Reading the interface between a nanobody and a META domain protein

The target is a META domain-containing protein from an unclassified Myroides bacterium, and the binder is a nanobody of 120 residues.

Target sequence: MKKLGLGIAVVCALITAGCKSQAVQSEQNQSQMTTPTKTFEIEGEWVLIDMKSHYMTDETLEDLFPVKIPFMVVDAKEMMIYGNNGCNVYRGPIKQLDEQRFILDKGVASTLKYCSGVKQTVYMQVLGEVKEYKVENDTLLLHSKDEKVYLKFKKSK

Starting binder sequence: QVQLQESGGGLVQAGGSLRLSCAASGSISTIAIWDWDRQAPGKQRELVATIINPDNTIYADSVKGRFTISRDNAKNTVYLQMNSLKPEDTAVYYCNALQAVGINKVELYWGQGTQVTVSS

This is the structural model for those sequences.
């Protein structure tokens, strides 16, 4: 008899169904994702529109940042921020991020160019003190737990 | 377009040494900040070392004194010399590069990662 070889050919066709590689690509995507894919409203690019520090009086953003208004990119997938602090580029890891908390790790780094009259250190100081965030209508508020210092941003796109 | 490629990972006994390299290719202005990050299985990615132009360095406490970051601008390459390796250093190591692109834009580039395994 009989060519059970035809059944083997059917089995080979089933084996070639594995050539659909779709499952492999799905597993590669899953293995490349170290955390669950979660969307946070803080994700994206943000341009500073207001700031309060411990020592500010009535300075405007133009007074503090005459060369360039600070901006921040939040990459929640990589748990990283980066941008420009008014003079220098910066980046740093995010230590904790959920629906309310935004806490940076130590190790935020920036370049060290001199820009006369730019208060980038005030921006970086407040950025290091924020603990919580809220997003409403393309406005991001980052603030300390007691809300005495904050950064407010508008989404840039 | 900048692309980063790590190399130099592998298996090593505890107490041993490895040197990682990360070479940048593509259209390159000066890289402002180079980092080495690592991610162990089941853990969050963590910063290991940073080098900021011209030669300022920052290290995580867990690697200070054992790891050294350096760079070669002529080769567009950053290095991580890892000495006195411990099983806790087992991870995938990633380089990344922050480049200023014009006055209003920065770009962050990541490498693919290289596995480092430290056996006891």
């Amino acid at each position: 008899m009989k060519k059970l070889g035809l059944g083997i050919a059917v089995v080979c066709a089933l084996i070639t169904a594995g050539c659909k590689s779709q499952a492999v690509q799905s597993e590669q995507n899953q293995s490349q994702m170290t955390t669950p894919t979660k969307t946070f409203e803080i994700e994206g690019e943000w341009v500073l529109i207001d700031m309060k520090s411990h020592y500010m009086t009535d300075e405007t953003l133009e007074d503090l940042f005459p060369v360039k208004i600070p901006f921040m990119v939040v990459d929640a997938k990589e748990m990283m921020i980066y941008g420009n602090n008014g003079c220098n580029v910066y980046r740093g890891p995010i230590k904790q991020l959920d629906e309310q908390r935004f806490i940076l790790d130590k190790g935020v780094a920036s370049t060290l160019k001199y820009c006369s009259g730019v208060k980038q250190t005030v921006y970086m100081q407040v950025l290091g003190e924020v603990k919580e965030y809220k997003v409403e209508n393309d406005t991001l508020l980052l603030h300390s737990k007691d809300e005495k210092v904050y950064l407010k941003f508008k989404k840039s796109k | 377009q900048v692309q980063l490629q790590e190399s130099g990972g592998g298996l090593v006994q505890a107490g041993g040494s490895l040197r990682l390299s990360c070479a940048a290719s593509g259209s390159i202005s000066t890289i402002a900040i180079w980092d080495w990050d690592r991610q162990a299985p089941g853990k969050q990615r963590e910063l290991v070392a940073t080098i900021i132009n011209p030669d300022n360095t920052i290290y995580a406490d867990s690697v200070k004194g054992r790891f050294t970051i350096s760079r070669d601008n002529a080769k567009n390459t950053v290095y991580l010399q890892m000495n006195s390796l411990k099983p806790e250093d087992t991870a995938v190591y990633y380089c990344n590069a922050l480049q200023a692109v014009g006055i209003n834009k920065v770009e962050l580039y990541w490498g693919q990662g290289t596995q480092v395994t430290v056996s006891s």

Residues are numbered sequentially along each chain, without an antibody numbering scheme. The target's site centres on strands carrying Phe71, Met80, Tyr82, Val89 and Arg91, bordered by loops that include Lys68, Glu78 and the stretch from Ala109 to Lys113. Every structure and outcome here is a computed prediction, untested by experiment. Each candidate makes one substitution in the parent, meaning the best design so far.

Q: If you try Gly102→Ala in the binder's CDR3, what do you anticipate for binding?

A: A predicted decline. Gly102 has no steady contact with the target, yet the Ala variant cannot be placed reliably. Contacts do not explain this, though the loop may need a backbone shape that glycine adopts more easily.

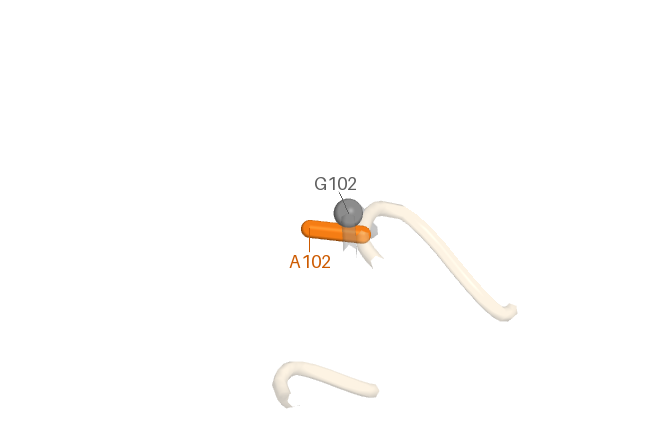
Gly102→Ala laid onto the parent's pose, with the old side chain gray and the new one orange; target residues, blue in these close-ups, are too distant to be drawn here. These views use one predicted model apiece and draw its polar contacts as dashes; a bond that most other predictions lack is treated as absent in the text.

Q: Is Ile33→Trp in CDR1 likely to compromise the binder's hold?

A: Yes, the predicted hold weakens. Ile33 rests against the target's Arg91, Ala109 and Ser110, while Trp leaves the binding arrangement uncertain. Its broad indole ring may not fit the space that isoleucine fills.

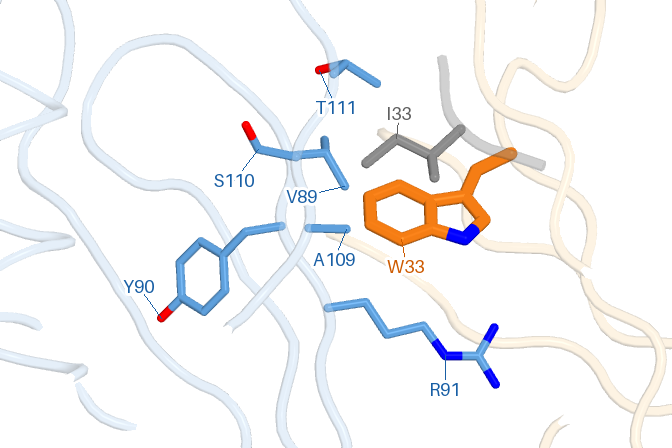
Ile33→Trp beside the target's Arg91, Ala109, Ser110 and their neighbours.

Q: Would Val106→Trp in CDR3 make the binder better?

A: Probably not; it looks worse in the prediction. Val106 nestles among the target's Phe71, Tyr82, Gly83 and Val89, and no dependable complex emerges with Trp. Although aromatic neighbours can welcome another ring, this hollow seems sized for something smaller.

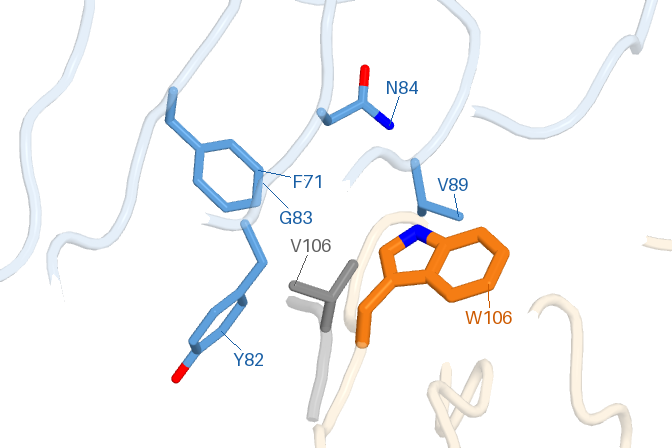
Val106→Trp laid onto the parent's pose, with the target's Phe71, Tyr82, Gly83, Asn84 and Val89.

Q: Hypothetically, does Ile33→Leu in CDR1 make binding worse or better?

A: Worse, as modelled. Ile33's fit against the target's Arg91, Ala109 and Ser110 again gives way to an uncertain placement. Leucine has the same size but branches farther from the backbone, so together with the Trp result, this suggests that shape matters here.

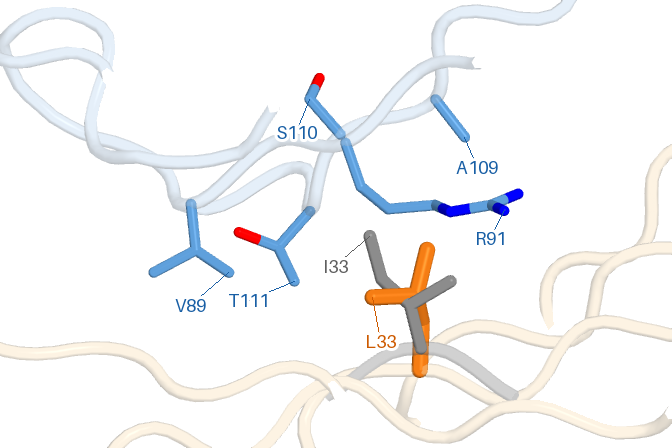
Ile33→Leu near the target's Arg91, Ala109, Ser110 and Thr111.

Q: Does the CDR3 variant Leu108→Met outperform the parent?

A: Yes, by a wide predicted margin. Leu108 contacts the target's Met80 and Tyr82; Met keeps both and also reaches Arg91. The binder shifts, and its framework Leu47 meets the target's Pro93. A longer, unbranched side chain plausibly follows this surface better. This candidate becomes the parent.

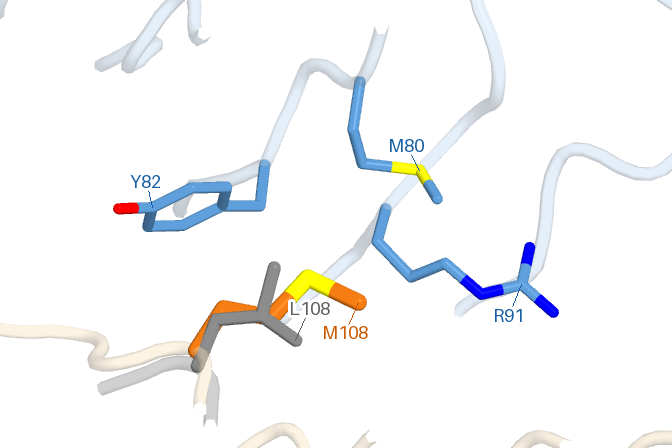
Leu108→Met against the target's Met80, Tyr82 and Arg91.

Q: Assume Ala32→Asp is introduced in CDR1. Is binding predicted to drop?

A: No, it is predicted to rise sharply. Ala32 only grazes the target's Val89 and Thr111, whereas Asp sits firmly against both. No salt bridge or hydrogen bond appears for it, so the gain may come from filling a gap more than from charge. Asp32 joins Met108 in the parent.

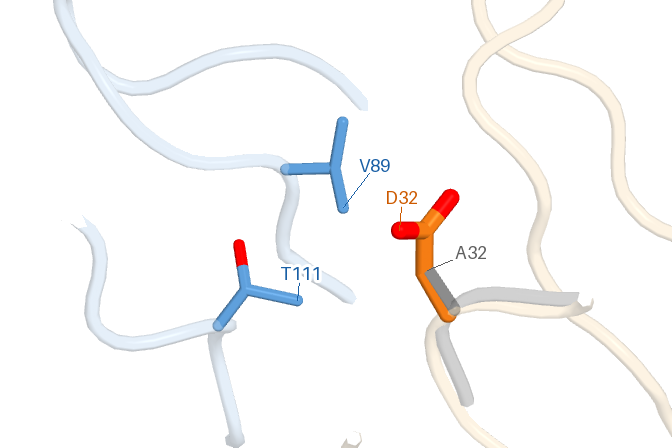
Ala32→Asp next to the target's Val89 and Thr111.

Q: What would you expect from Met108→Leu in CDR3, with Asp32 now present?

A: A steep decline in predicted binding. Leu retains the target's Met80 and Tyr82 but loses Arg91, and the binder's Val106 loses touch with the target's Gly83. The reversal supports the idea that methionine's reach matters, with or without Asp32.

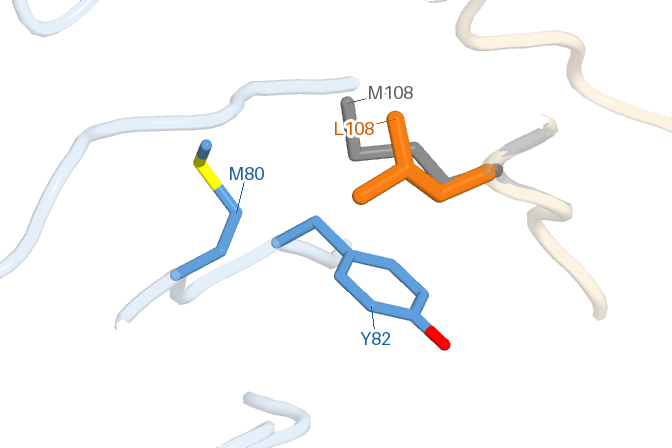
Met108→Leu, with the parent laid onto the new pose, beside the target's Met80 and Tyr82.

Q: Is Val106→Ala in CDR3 likely to loosen the binder's grip?

A: Yes, the modelled grip loosens greatly. Ala keeps the target's Val89 but gives up Phe71, Tyr82 and Gly83. A contact gained between the binder's Ile52 and the target's Ala109 does not compensate. Alanine apparently underfills the hollow that tryptophan may overfill.

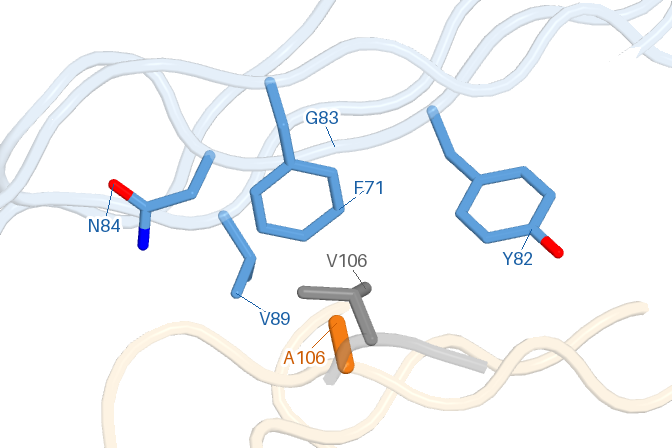
Val106→Ala among the target's Phe71, Tyr82, Gly83, Asn84 and Val89.

Q: Would Leu98→Tyr in CDR3 improve the binder?

A: Probably not; it is predicted to be far worse. Leu98 lies across the target's Tyr82, Val89, Tyr90 and Arg91, while Tyr keeps only Tyr82 and Arg91. The binder shifts, and its Ile33, Met108 and Trp110 lose the target's Ala109, Arg91 and Met80, respectively. A new salt bridge from binder Lys105 to target Glu45 does not rescue it. The rigid ring seems to unsettle the whole fit.

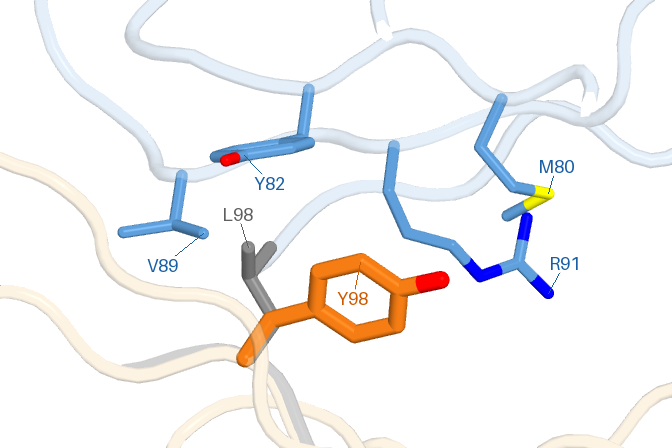
Leu98→Tyr, with the parent laid onto the new pose, near the target's Met80, Tyr82, Val89 and Arg91.

Q: Suppose CDR2 carries Ile52→Asp. Is binding better or worse?

A: Much worse, by prediction. Ile52 leans on the target's Thr111, and with Asp the binder has no convincing placement. A short, charged side chain is probably a poor replacement for this nonpolar contact, since covering a carboxylate costs it favorable interactions with water.

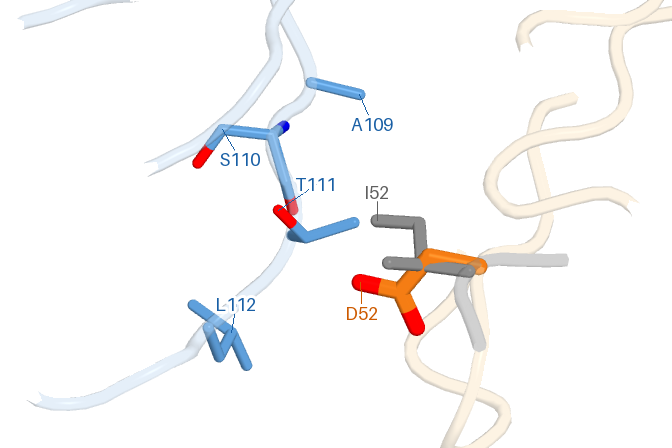
Ile52→Asp beside the target's Ala109, Ser110, Thr111 and Leu112.

Q: Does Thr50→Asn in CDR2 beat the parent at binding?

A: No, it is predicted to fall far short. Thr50 hydrogen-bonds to the target's Arg91, whereas Asn merely brushes Arg91 and Ala109. The binder's Ile33 and Asp35 gain packing against Arg91, but Met108 loses it. Both side chains are polar, so the position of threonine's hydroxyl is probably what counts.

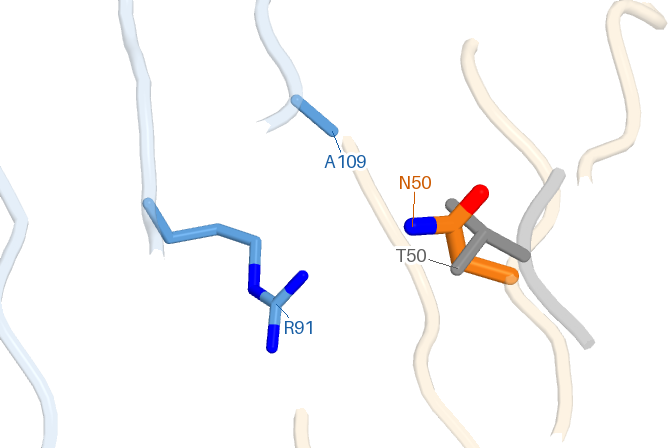
Thr50→Asn near the target's Arg91 and Ala109.

Q: With Val106→Arg in CDR3, is binding predicted to fall?

A: Yes, it is predicted to fall steeply. Valine's contacts with the target's Phe71, Tyr82, Gly83 and Val89 give way to an unreliable complex. Long, charged arginine seems ill suited to this largely nonpolar hollow, where Trp and Ala also fare poorly.

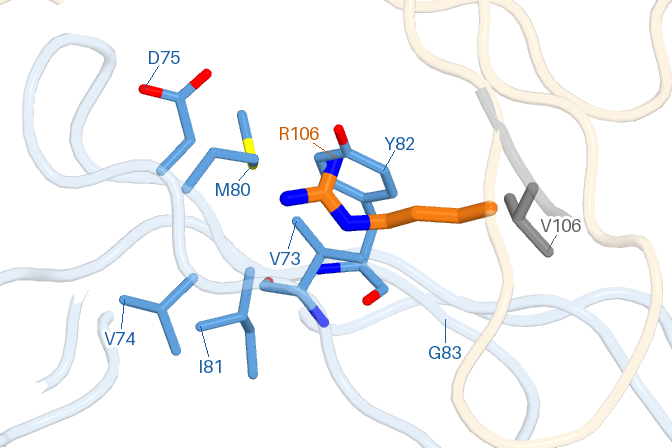
Val106→Arg laid onto the parent's pose, near target residues including Asp75, Met80, Tyr82 and Gly83.

Q: If you try Leu98→Ser in CDR3, what outcome do you anticipate?

A: A large predicted decline. Leucine covers the target's Tyr82, Val89, Tyr90 and Arg91, but with small, polar serine no trustworthy arrangement is found. Taken with the Tyr result, this points to a need for a medium-sized aliphatic side chain.

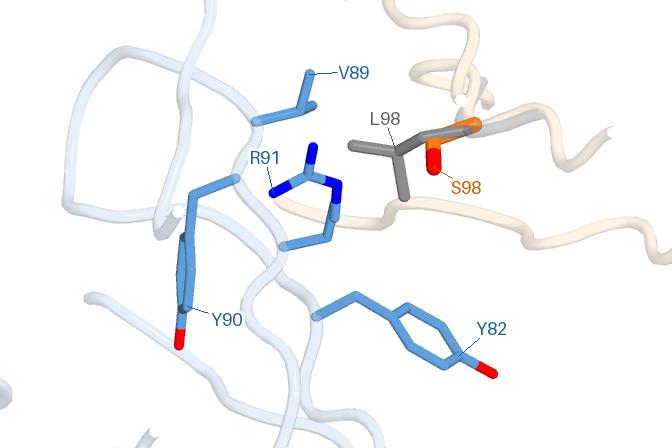
Leu98→Ser laid onto the parent's pose, with the target's Tyr82, Val89, Tyr90 and Arg91.

Q: Would Ile52→Leu in CDR2 compromise the hold on the target?

A: Yes, the computed hold weakens. Leu trades Ile52's contact with the target's Thr111 for glancing ones with Ala109 and Ser110. The binder's Asp32 also loses Thr111, its Ile33 loses Ala109, and its Arg45 loses a salt bridge to the target's Glu78. Being nonpolar appears insufficient without isoleucine's shape.

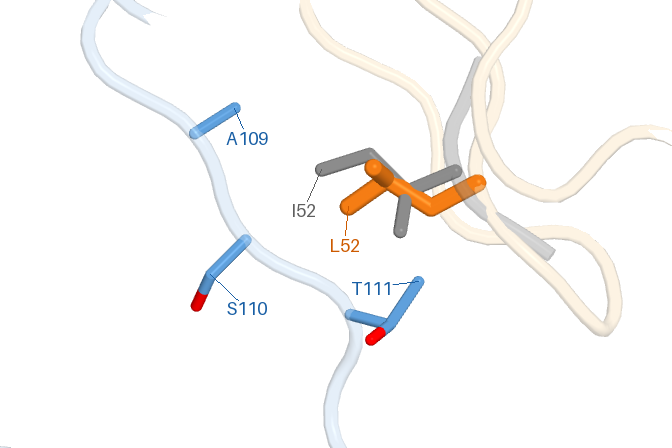
Ile52→Leu beside the target's Ala109, Ser110 and Thr111.

Q: Would Ala100→Glu in CDR3 make a better binder?

A: Probably, yes; predicted binding improves. Ala100 only skims the target's Val89. Glu presses against it, forms salt bridges with the target's Lys68 and Lys113, and hydrogen-bonds to its Asn84. Glutamate seems to have both the length and the charge to use these polar partners. The parent now carries Asp32, Glu100 and Met108.

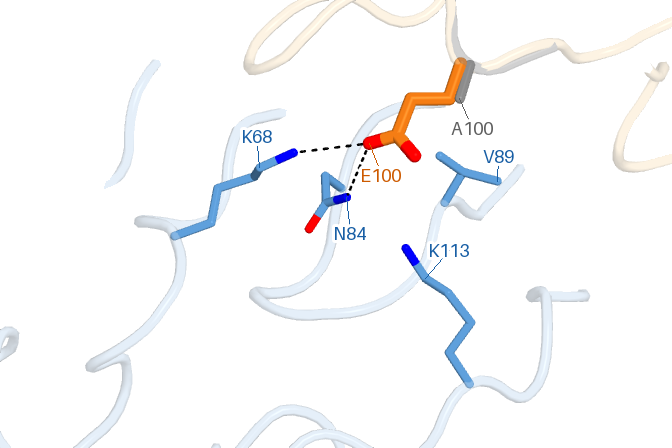
Ala100→Glu among the target's Lys68, Asn84, Val89 and Lys113.

Q: Hypothetically, does Asp35→Asn in CDR1 help or harm binding?

A: It harms predicted binding considerably. Asp35 forms a salt bridge with the target's Arg91, while neutral Asn only lies against it. The binder's Asp37 takes up a salt bridge to Arg91, Asn96 hydrogen-bonds to it, and Ile33 gains the target's Val89. However, binder Thr50 loses its hydrogen bond to Arg91, and Leu98 loses the target's Tyr90. The charge at position 35 may hold the arginine where the surrounding contacts need it.

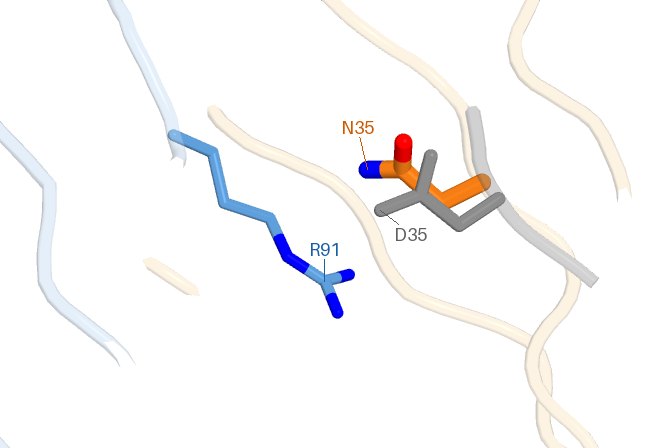
Asp35→Asn facing the target's Arg91.

Q: Does the CDR2 variant Ile52→Tyr outperform the parent?

A: No, it is predicted to underperform badly. Tyr settles against the target's Ala109 and Ser110 instead of Thr111. The binder's Asp32, Ile33 and Met108 lose the target's Thr111, Ser110 and Arg91, respectively. As with Asp and Leu, the likely problem is a failure to reproduce isoleucine's fit against Thr111.

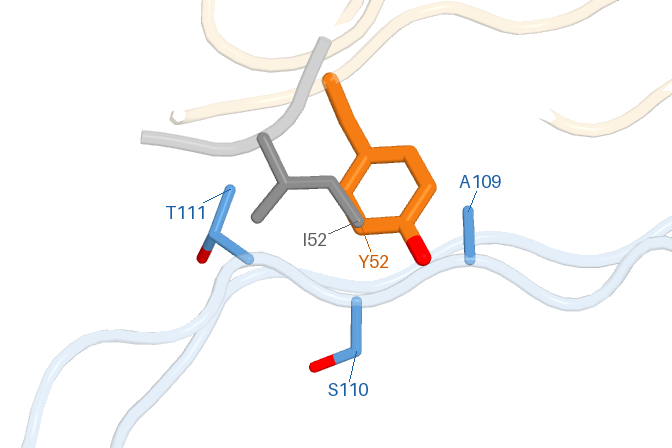
Ile52→Tyr near the target's Ala109, Ser110 and Thr111.

The best design overall combines Ala32→Asp, Ala100→Glu and Leu108→Met. It is predicted to bind far better than the starting nanobody, and its interface is modelled with confidence.

Final binder sequence: QVQLQESGGGLVQAGGSLRLSCAASGSISTIDIWDWDRQAPGKQRELVATIINPDNTIYADSVKGRFTISRDNAKNTVYLQMNSLKPEDTAVYYCNALQEVGINKVEMYWGQGTQVTVSS

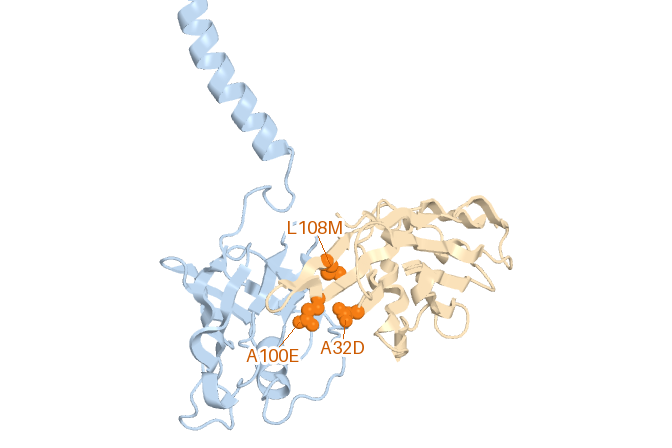
The final complex, with the target pale blue, the binder pale orange, and the substituted Asp32, Glu100 and Met108 side chains as orange spheres.

The predictions favor closely fitted nonpolar side chains over the target's strands: binder Val106 in the hollow by Phe71 and Tyr82, Leu98 across Tyr82 and Val89 to Arg91, and flexible Met108 spanning Met80, Tyr82 and Arg91. Along the target's Ala109 to Thr111, they favor isoleucine at binder positions 33 and 52, with Asp32 filling the space by Val89 and Thr111.

They also favor precisely placed polar partners: binder Asp35 and Thr50 for the target's Arg91, and Glu100 for its Lys68, Lys113 and Asn84. The binder's Arg45, Leu47, Ile103 and Trp110 add contacts, though no candidate varies them.

The predictions argue against large aromatic rings at binder positions 33, 52, 98 and 106, shrinking 98 or 106, placing Asp at 52 or Arg at 106, and neutralizing Asp35. Even mild changes, such as Leu at 33, 52 or 108, Asn at 50, or Ala for Gly102, are predicted to weaken binding.